Student: The target is an ArsR/SmtB family transcription factor from Microbacteriaceae, or possibly one domain of it: MMNPFQVMSEPIRRRIIELLSSGSHTATEIGDVVMAEFSVTRRAATWHLRILLENEWIDVRLDGPIRHYFLDGTGLNLLRAQVRDLEELWERRIGWLADYDPQPEHALPVVRSMLLRPPRPPRPPRLPSGEAKGLRGRDRRDDLWAPPGLFD

The starting minibinder is: GDDDDDDDEFSPEEEAEFKAQDARAAEQGMQEALPMFRVWLTAAARVSSDAEFDAFAEELRPMLKQMYPNVDPEKMNREFDKVVADVKAAQ

This is the structural model for those sequences.
């Protein structure tokens, strides 16, 4: 099994994951996009699908001769675990600098949010039926600008 | 092209070529990750003794190796050492 950072090092594999983020696609559909966008062969696209499948980033469902690919969360979860390991190292070694002042602006990149409060524990594992939809675009208080000529 | 039966088998020559492409992509991925390590090392250098900084750098090194286990370890060490040296020189 390949490390998730290595799996995601290939731009073609990242693009395939993006395509599948909205739902499943056939091998032909994915291949057509990859060939057009990266100027590679269909064999190359098939190779990347194989790598993603073997490393549990995607899965496949067969419908006769047609392969339908869709995302599998296992690969992403492994990536998240490795990111968490890096955050823990930072928190243990650097995040204890509670006196760190992000002013002055010239000295260091500001890294406050990642390093001072790791998200622990994460929310309890949820069965799929428990997810509530978030409010997207509800920051639109700017929303309701009336046209200048609306009122006299 | 809807011939899925051929898509699962690769000749030894094809496998070698695609594995070489994957190795180059992994190396590029490592090169793109080094700026993140530079940011962390820079922050550490500002707030750590020399000994604490060196210890932090040596804890980071194996994590870079874990992220990219197929990249040449000698090249990886040289690139990481360049980042550490650059951060120290900027002190």

Tutor: Every structure and binding effect here, however plausible, is a prediction rather than a measurement.

Student: What does A25K+R46M do in the binder's first helix?

Tutor: It ranks far worse than the starting design, our reference, and has no reliable pose. Binder A25 rests against target E10, while binder R46 has no lasting contact. Lysine may be too long for alanine's space, despite the acid nearby, but either swap could be responsible.

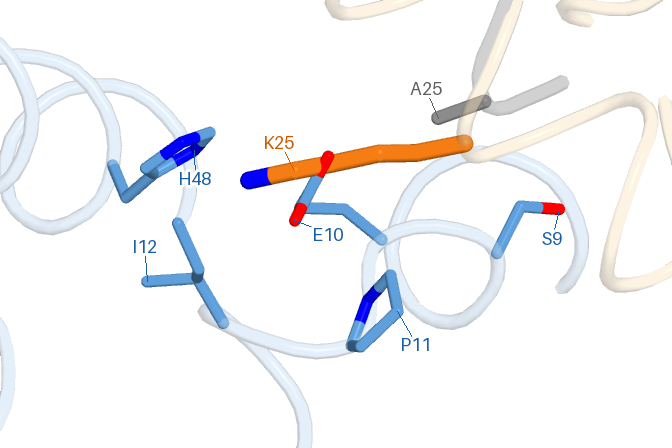
A25K overlaid on the reference pose near target E10, P11 and H48, with the old side chain gray, the new one orange and target residues blue. Only one of the repeated predictions is pictured each time, with dashes for its possible hydrogen bonds; the description keeps to bonds found in a majority of the models.

Student: And A26G+V39E, in the same helix?

Tutor: That is far inferior by the score, with no dependable placement. Binder A26 only grazes target Q6 and S9, and binder V39 has no steady partner, so lost contacts explain little. Glycine's flexibility might loosen the helix.

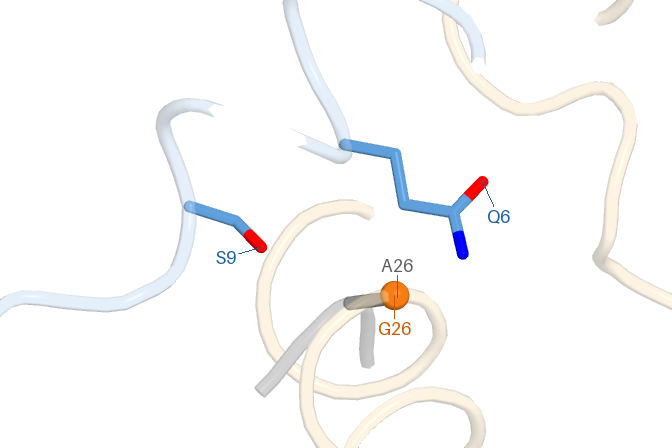
A26G beside target Q6 and S9.

Student: How about E14D+F18L, earlier in that helix?

Tutor: The modelled interaction gets much weaker, and the pose is uncertain. Binder E14 forms a salt bridge with target R43, and binder F18 lies against target R43, A44 and W47. Both swaps look conservative, but aspartate has less reach and leucine lacks a flat ring, which may matter here.

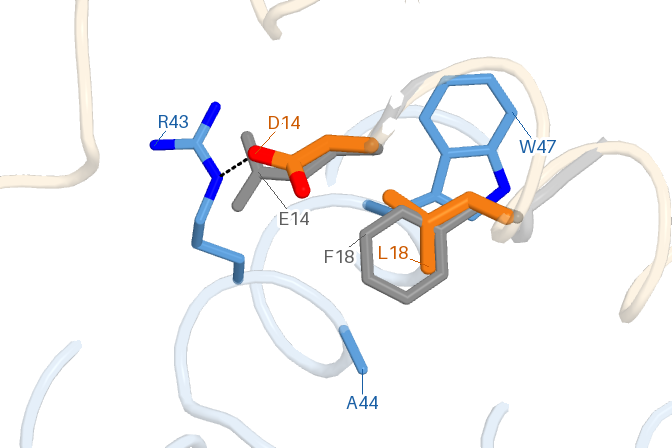
E14D+F18L with target R43, A44 and W47.

Student: What happens with M63K, in the second helix?

Tutor: It ranks better and becomes the reference. The methionine touches target D85, L86 and L89; the lysine keeps the two leucines in a shifted pose. Its long stem can cover greasy surface, and its charge may suit the nearby D85, though no salt bridge appears in this model.

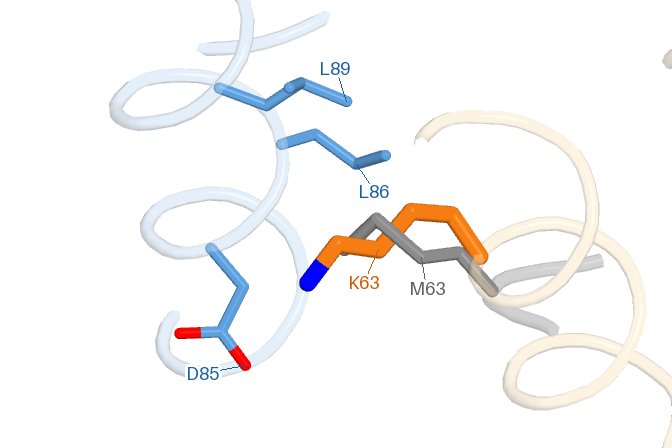
M63K among target D85, L86 and L89.

Student: What about E14R+A26V, back in the first helix?

Tutor: The modelled interaction becomes far weaker. Binder position 14 trades its salt bridge with target R43 for a positive charge beside that arginine, so repulsion is a likely cause. The valine touches target Q6, as the alanine does in the reference. The pose moves, gaining a contact with target I94 and losing one with L97.

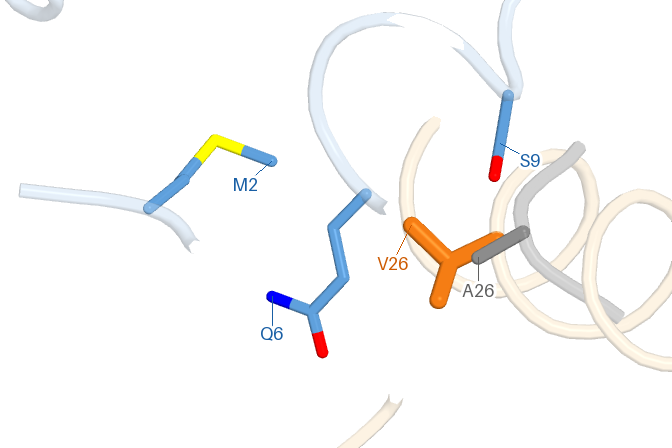
A26V near target M2, Q6 and S9.

Student: And D22E+F56V, one in each helix?

Tutor: This design ranks far worse. Binder E22 keeps aspartate's salt bridge to target R13 and hydrogen bond to W47, and also leans on W47. Binder F56 spans target L89, R93 and I94, but in the shifted pose valine reaches only R93. Losing that hydrophobic cover seems the likelier problem.

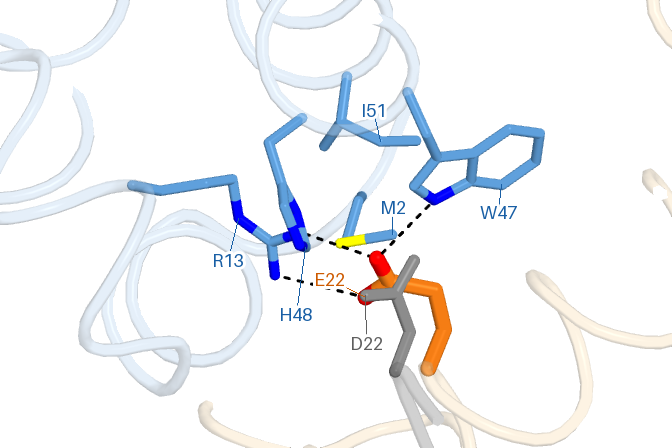
D22E with target R13, W47 and H48.

Student: How does F18W+F56V fare?

Tutor: By the score it is far inferior, and no trustworthy pose emerges. Tryptophan may crowd the phenylalanine's place against target R43, A44 and W47. But F56V is present again, so tryptophan's own effect is unknown.

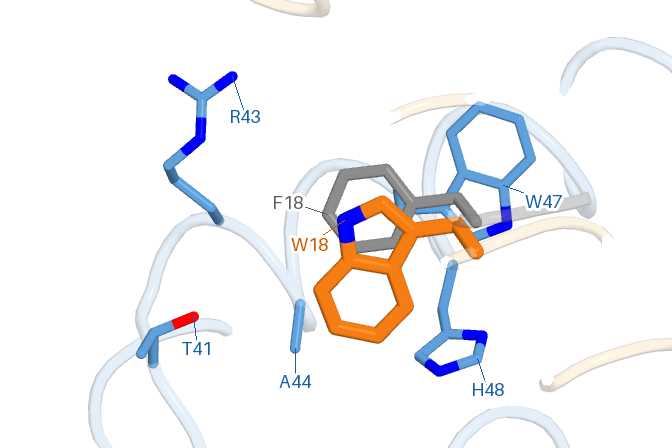
F18W near target R43, A44 and W47.

Student: What about F10P+K63L, in the opening loop and second helix?

Tutor: It ranks much worse, without a credible pose. Binder F10 nestles among target R43, T46, W47 and R50, a surface proline is probably too small to cover. Leucine at binder position 63 could suit target L86 and L89, but removes the positive charge near D85.

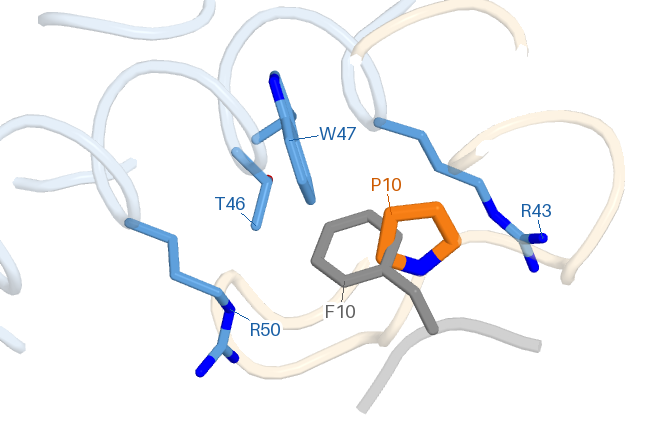
F10P among target R43, T46, W47 and R50.

Student: And A26M+A55V, one in each helix?

Tutor: The modelled interaction weakens greatly. The methionine still touches target Q6, and the valine, like the alanine, only brushes target R93. As the pose shifts, binder K63 gains a salt bridge to target D85, but binder Y68 and N70 lose target F5 and Q6. That detached loop may be the cost.

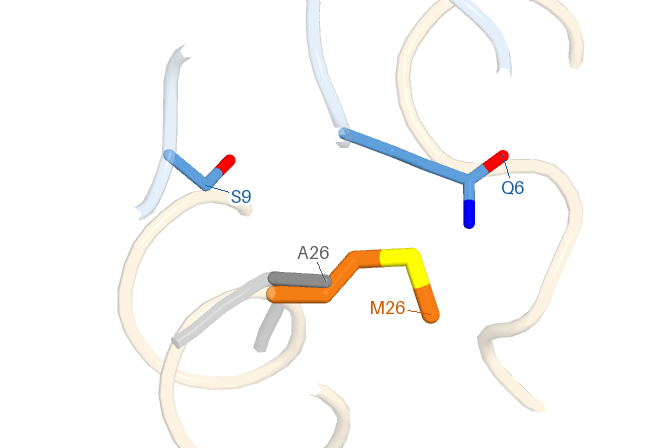
A26M beside target Q6 and S9.

Student: What comes of D7P+V39E, in the opening loop and first helix?

Tutor: It is superior by the score, so both swaps enter the reference. Binder D7 has no steady partner, whereas proline sits against target R50, L53 and R67 and may stiffen the loop. Binder V39 touches target V110 in the outgoing reference; glutamate instead meets target Y100, P102 and Q103, hydrogen-bonding to Q103's backbone. The pose shifts, and binder D6 gains a salt bridge to target R67. Neither swap can take sole credit, though V39E evidently can be tolerated despite its earlier pairing with A26G.

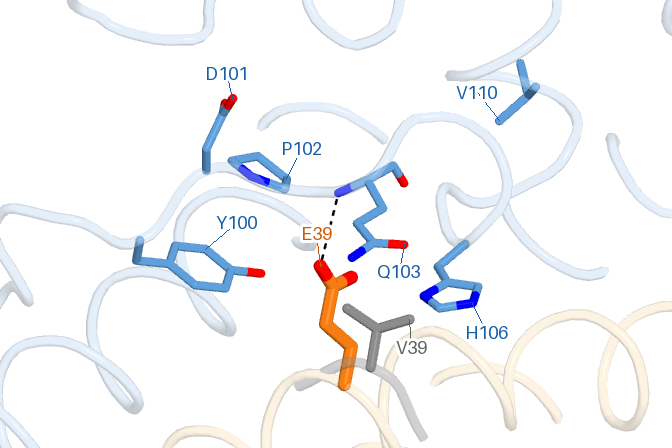
V39E near target Y100, P102, Q103 and V110.

Student: How about F56V+M67L, both in the second helix?

Tutor: That ranks far worse. In a shifted pose, the valine touches target W96 instead of L89, R93 and I94. The leucine keeps methionine's contact with target F5 and exchanges L108 for L86. F56V has now accompanied three different swaps with similar results, suggesting that the large ring matters.

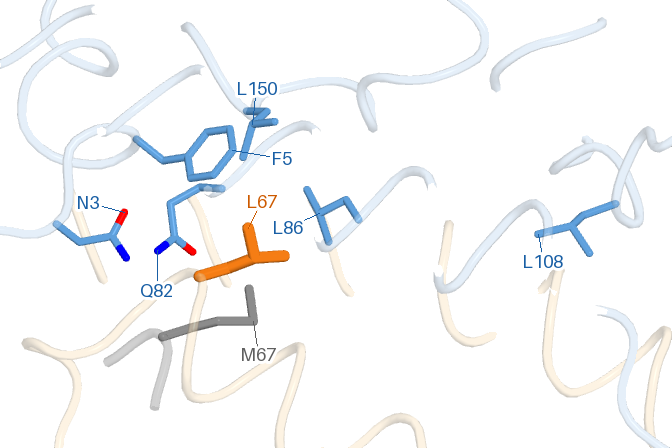
M67L near target F5, L86 and L108.

Student: And F10L+Y68L, in two separate loops?

Tutor: The modelled interaction is much weaker, with no convincing pose. Binder F10 covers target W47 and its neighbours, and binder Y68 meets target F5. Leucine is still hydrophobic, so ring size or shape may matter at one or both sites.

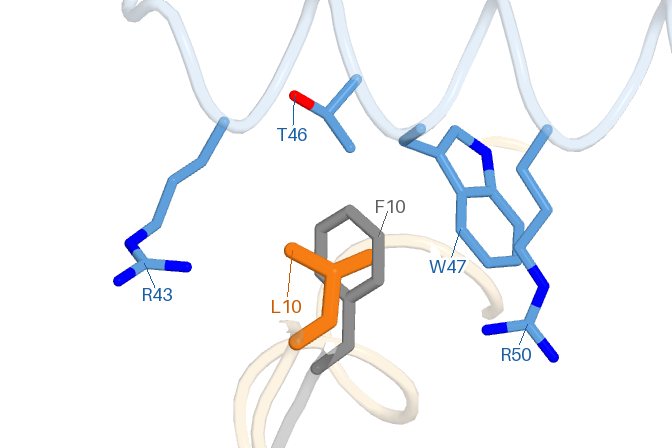
F10L with target R43, T46, W47 and R50.

Student: What does E59Y+M67V do in the second helix?

Tutor: It comes out far inferior by the score, its placement unresolved. Binder E59 lies on target L89 and forms a salt bridge with R93, which tyrosine cannot replace. Valine is also shorter than the methionine reaching target F5 and L108, and less suited to a helix.

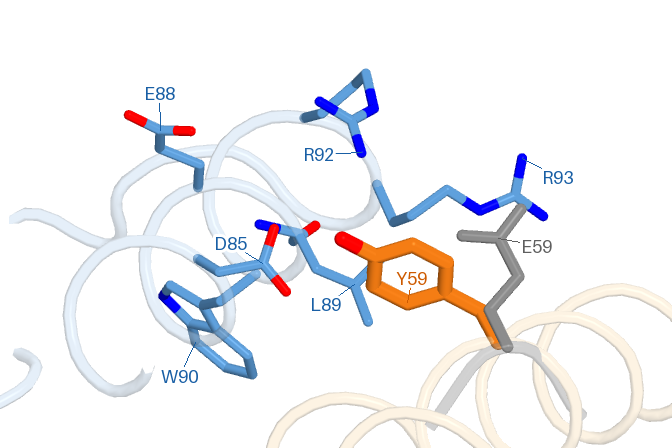
E59Y overlaid on the reference pose near target L89, R92 and R93.

Student: What about A26I+N70D, in the first helix and the loop after the second?

Tutor: The modelled interaction gets stronger, and this becomes the reference. Isoleucine keeps the contact with target Q6. Aspartate retains asparagine's packing and backbone hydrogen bond with Q6 and adds a further hydrogen bond, plausibly because a carboxylate is a good acceptor. Binder V47 and M67 also gain target A98 and L86, respectively. The two swaps' shares can't be separated.

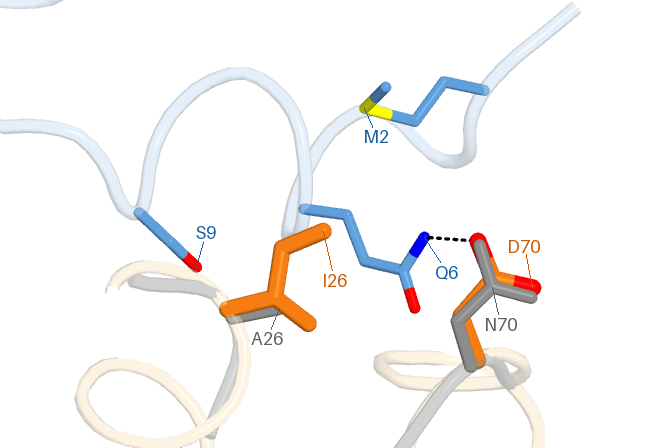
A26I+N70D near target M2, Q6 and S9.

Student: And K19Q, in the first helix?

Tutor: It ranks about the same, so the reference keeps lysine. Both side chains lie against target W47, suggesting that the charge matters little there. Binder M67 loses target L86 without evident cost.

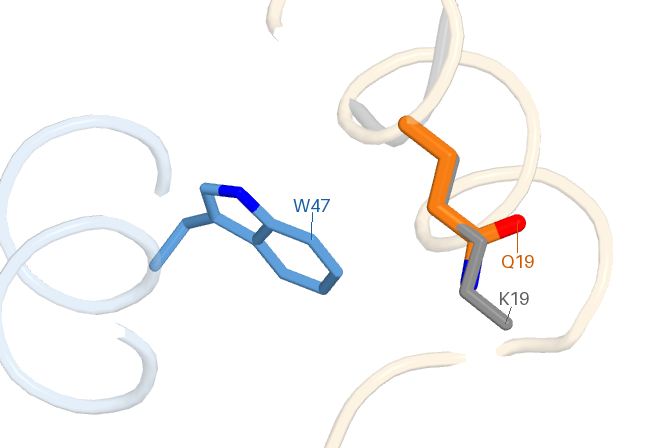
K19Q against target W47.

Student: How does D22F+F56L fare, across the two helices?

Tutor: It ranks far worse and has no reliable pose. Phenylalanine removes binder D22's like-charge encounter with target E10, but also forfeits the salt bridge to R13 and hydrogen bond to W47. Leucine may cover target L89, W90, R93 and I94 less fully than binder F56 does.

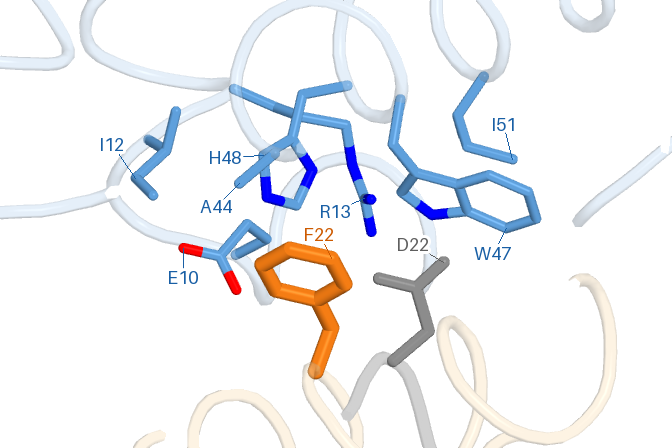
D22F overlaid on the reference pose near target E10, R13 and W47.

Student: And I26L+E59F, again one in each helix?

Tutor: By the score, it is much inferior. Leucine still meets target Q6, and phenylalanine still touches target L89 and R93, but the salt bridge to R93 is gone. The pose shifts, and binder A44, V47 and F56 lose hydrophobic contacts. As with E59Y, a ring seems a poor substitute for the acid.

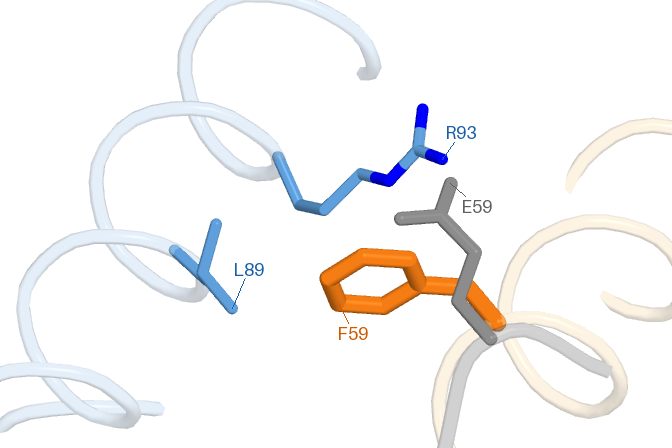
E59F with target L89 and R93, the reference binder overlaid on the new pose.

Student: What happens with D22F+A25R, in the first helix?

Tutor: The modelled interaction gets far weaker, with no dependable pose. Binder position 22 again gives up its polar bonds to target R13 and W47. Arginine could in principle pair with target E10 but, like lysine earlier, may be too large for binder A25's place.

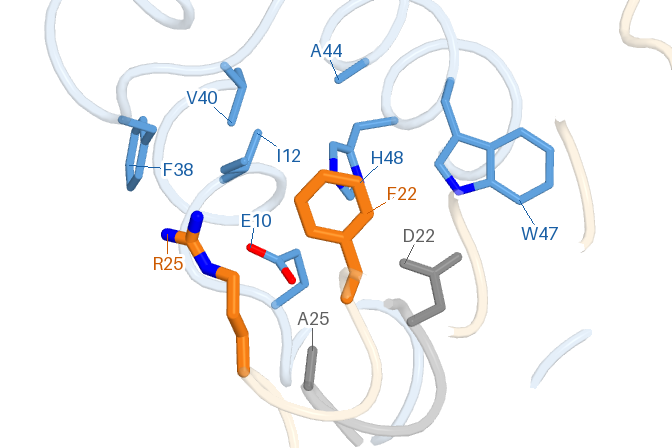
D22F+A25R near target E10, W47 and H48.

Student: Which design is best overall?

Tutor: The one carrying D7P+A26I+V39E+M63K+N70D. It ranks far better than the start, with a confidently predicted interface in which binder K63 does form a salt bridge with target D85.

Its sequence is: GDDDDDPDEFSPEEEAEFKAQDARAIEQGMQEALPMFREWLTAAARVSSDAEFDAFAEELRPKLKQMYPDVDPEKMNREFDKVVADVKAAQ

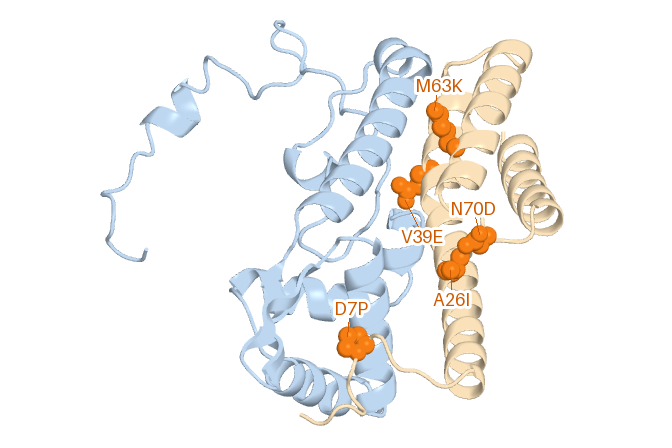
The whole final complex, with the target pale blue, the binder pale orange and side chains that differ from the start as orange spheres.

Student: So what does this target want from a binder?

Tutor: The predictions favor hydrophobic cover bordered by matched charges, though paired swaps leave most individual preferences as inferences. Around target R43 and W47, they favor phenylalanines at binder positions 10 and 18, acids at 14, 15 and 22 facing target R43, R50 and R13 respectively, and a small alanine at 25. Binder P7 adds packing by target L53, while binder 19 accepts lysine or glutamine.

Along the target helix from D85 to A98, they favor binder F56 beside W40 and other hydrophobic residues, glutamate at 59 for target R93, and lysine at 63, the only gain traced to a single swap. Near target F5 and Q6, the favored binder residues are I26, M67, Y68 and a hydrogen-bonding D70.

They disfavor shrinking the aromatic side chains, replacing salt-bridging acids with rings, putting long basic residues at binder position 25, and setting a positive charge against target R43.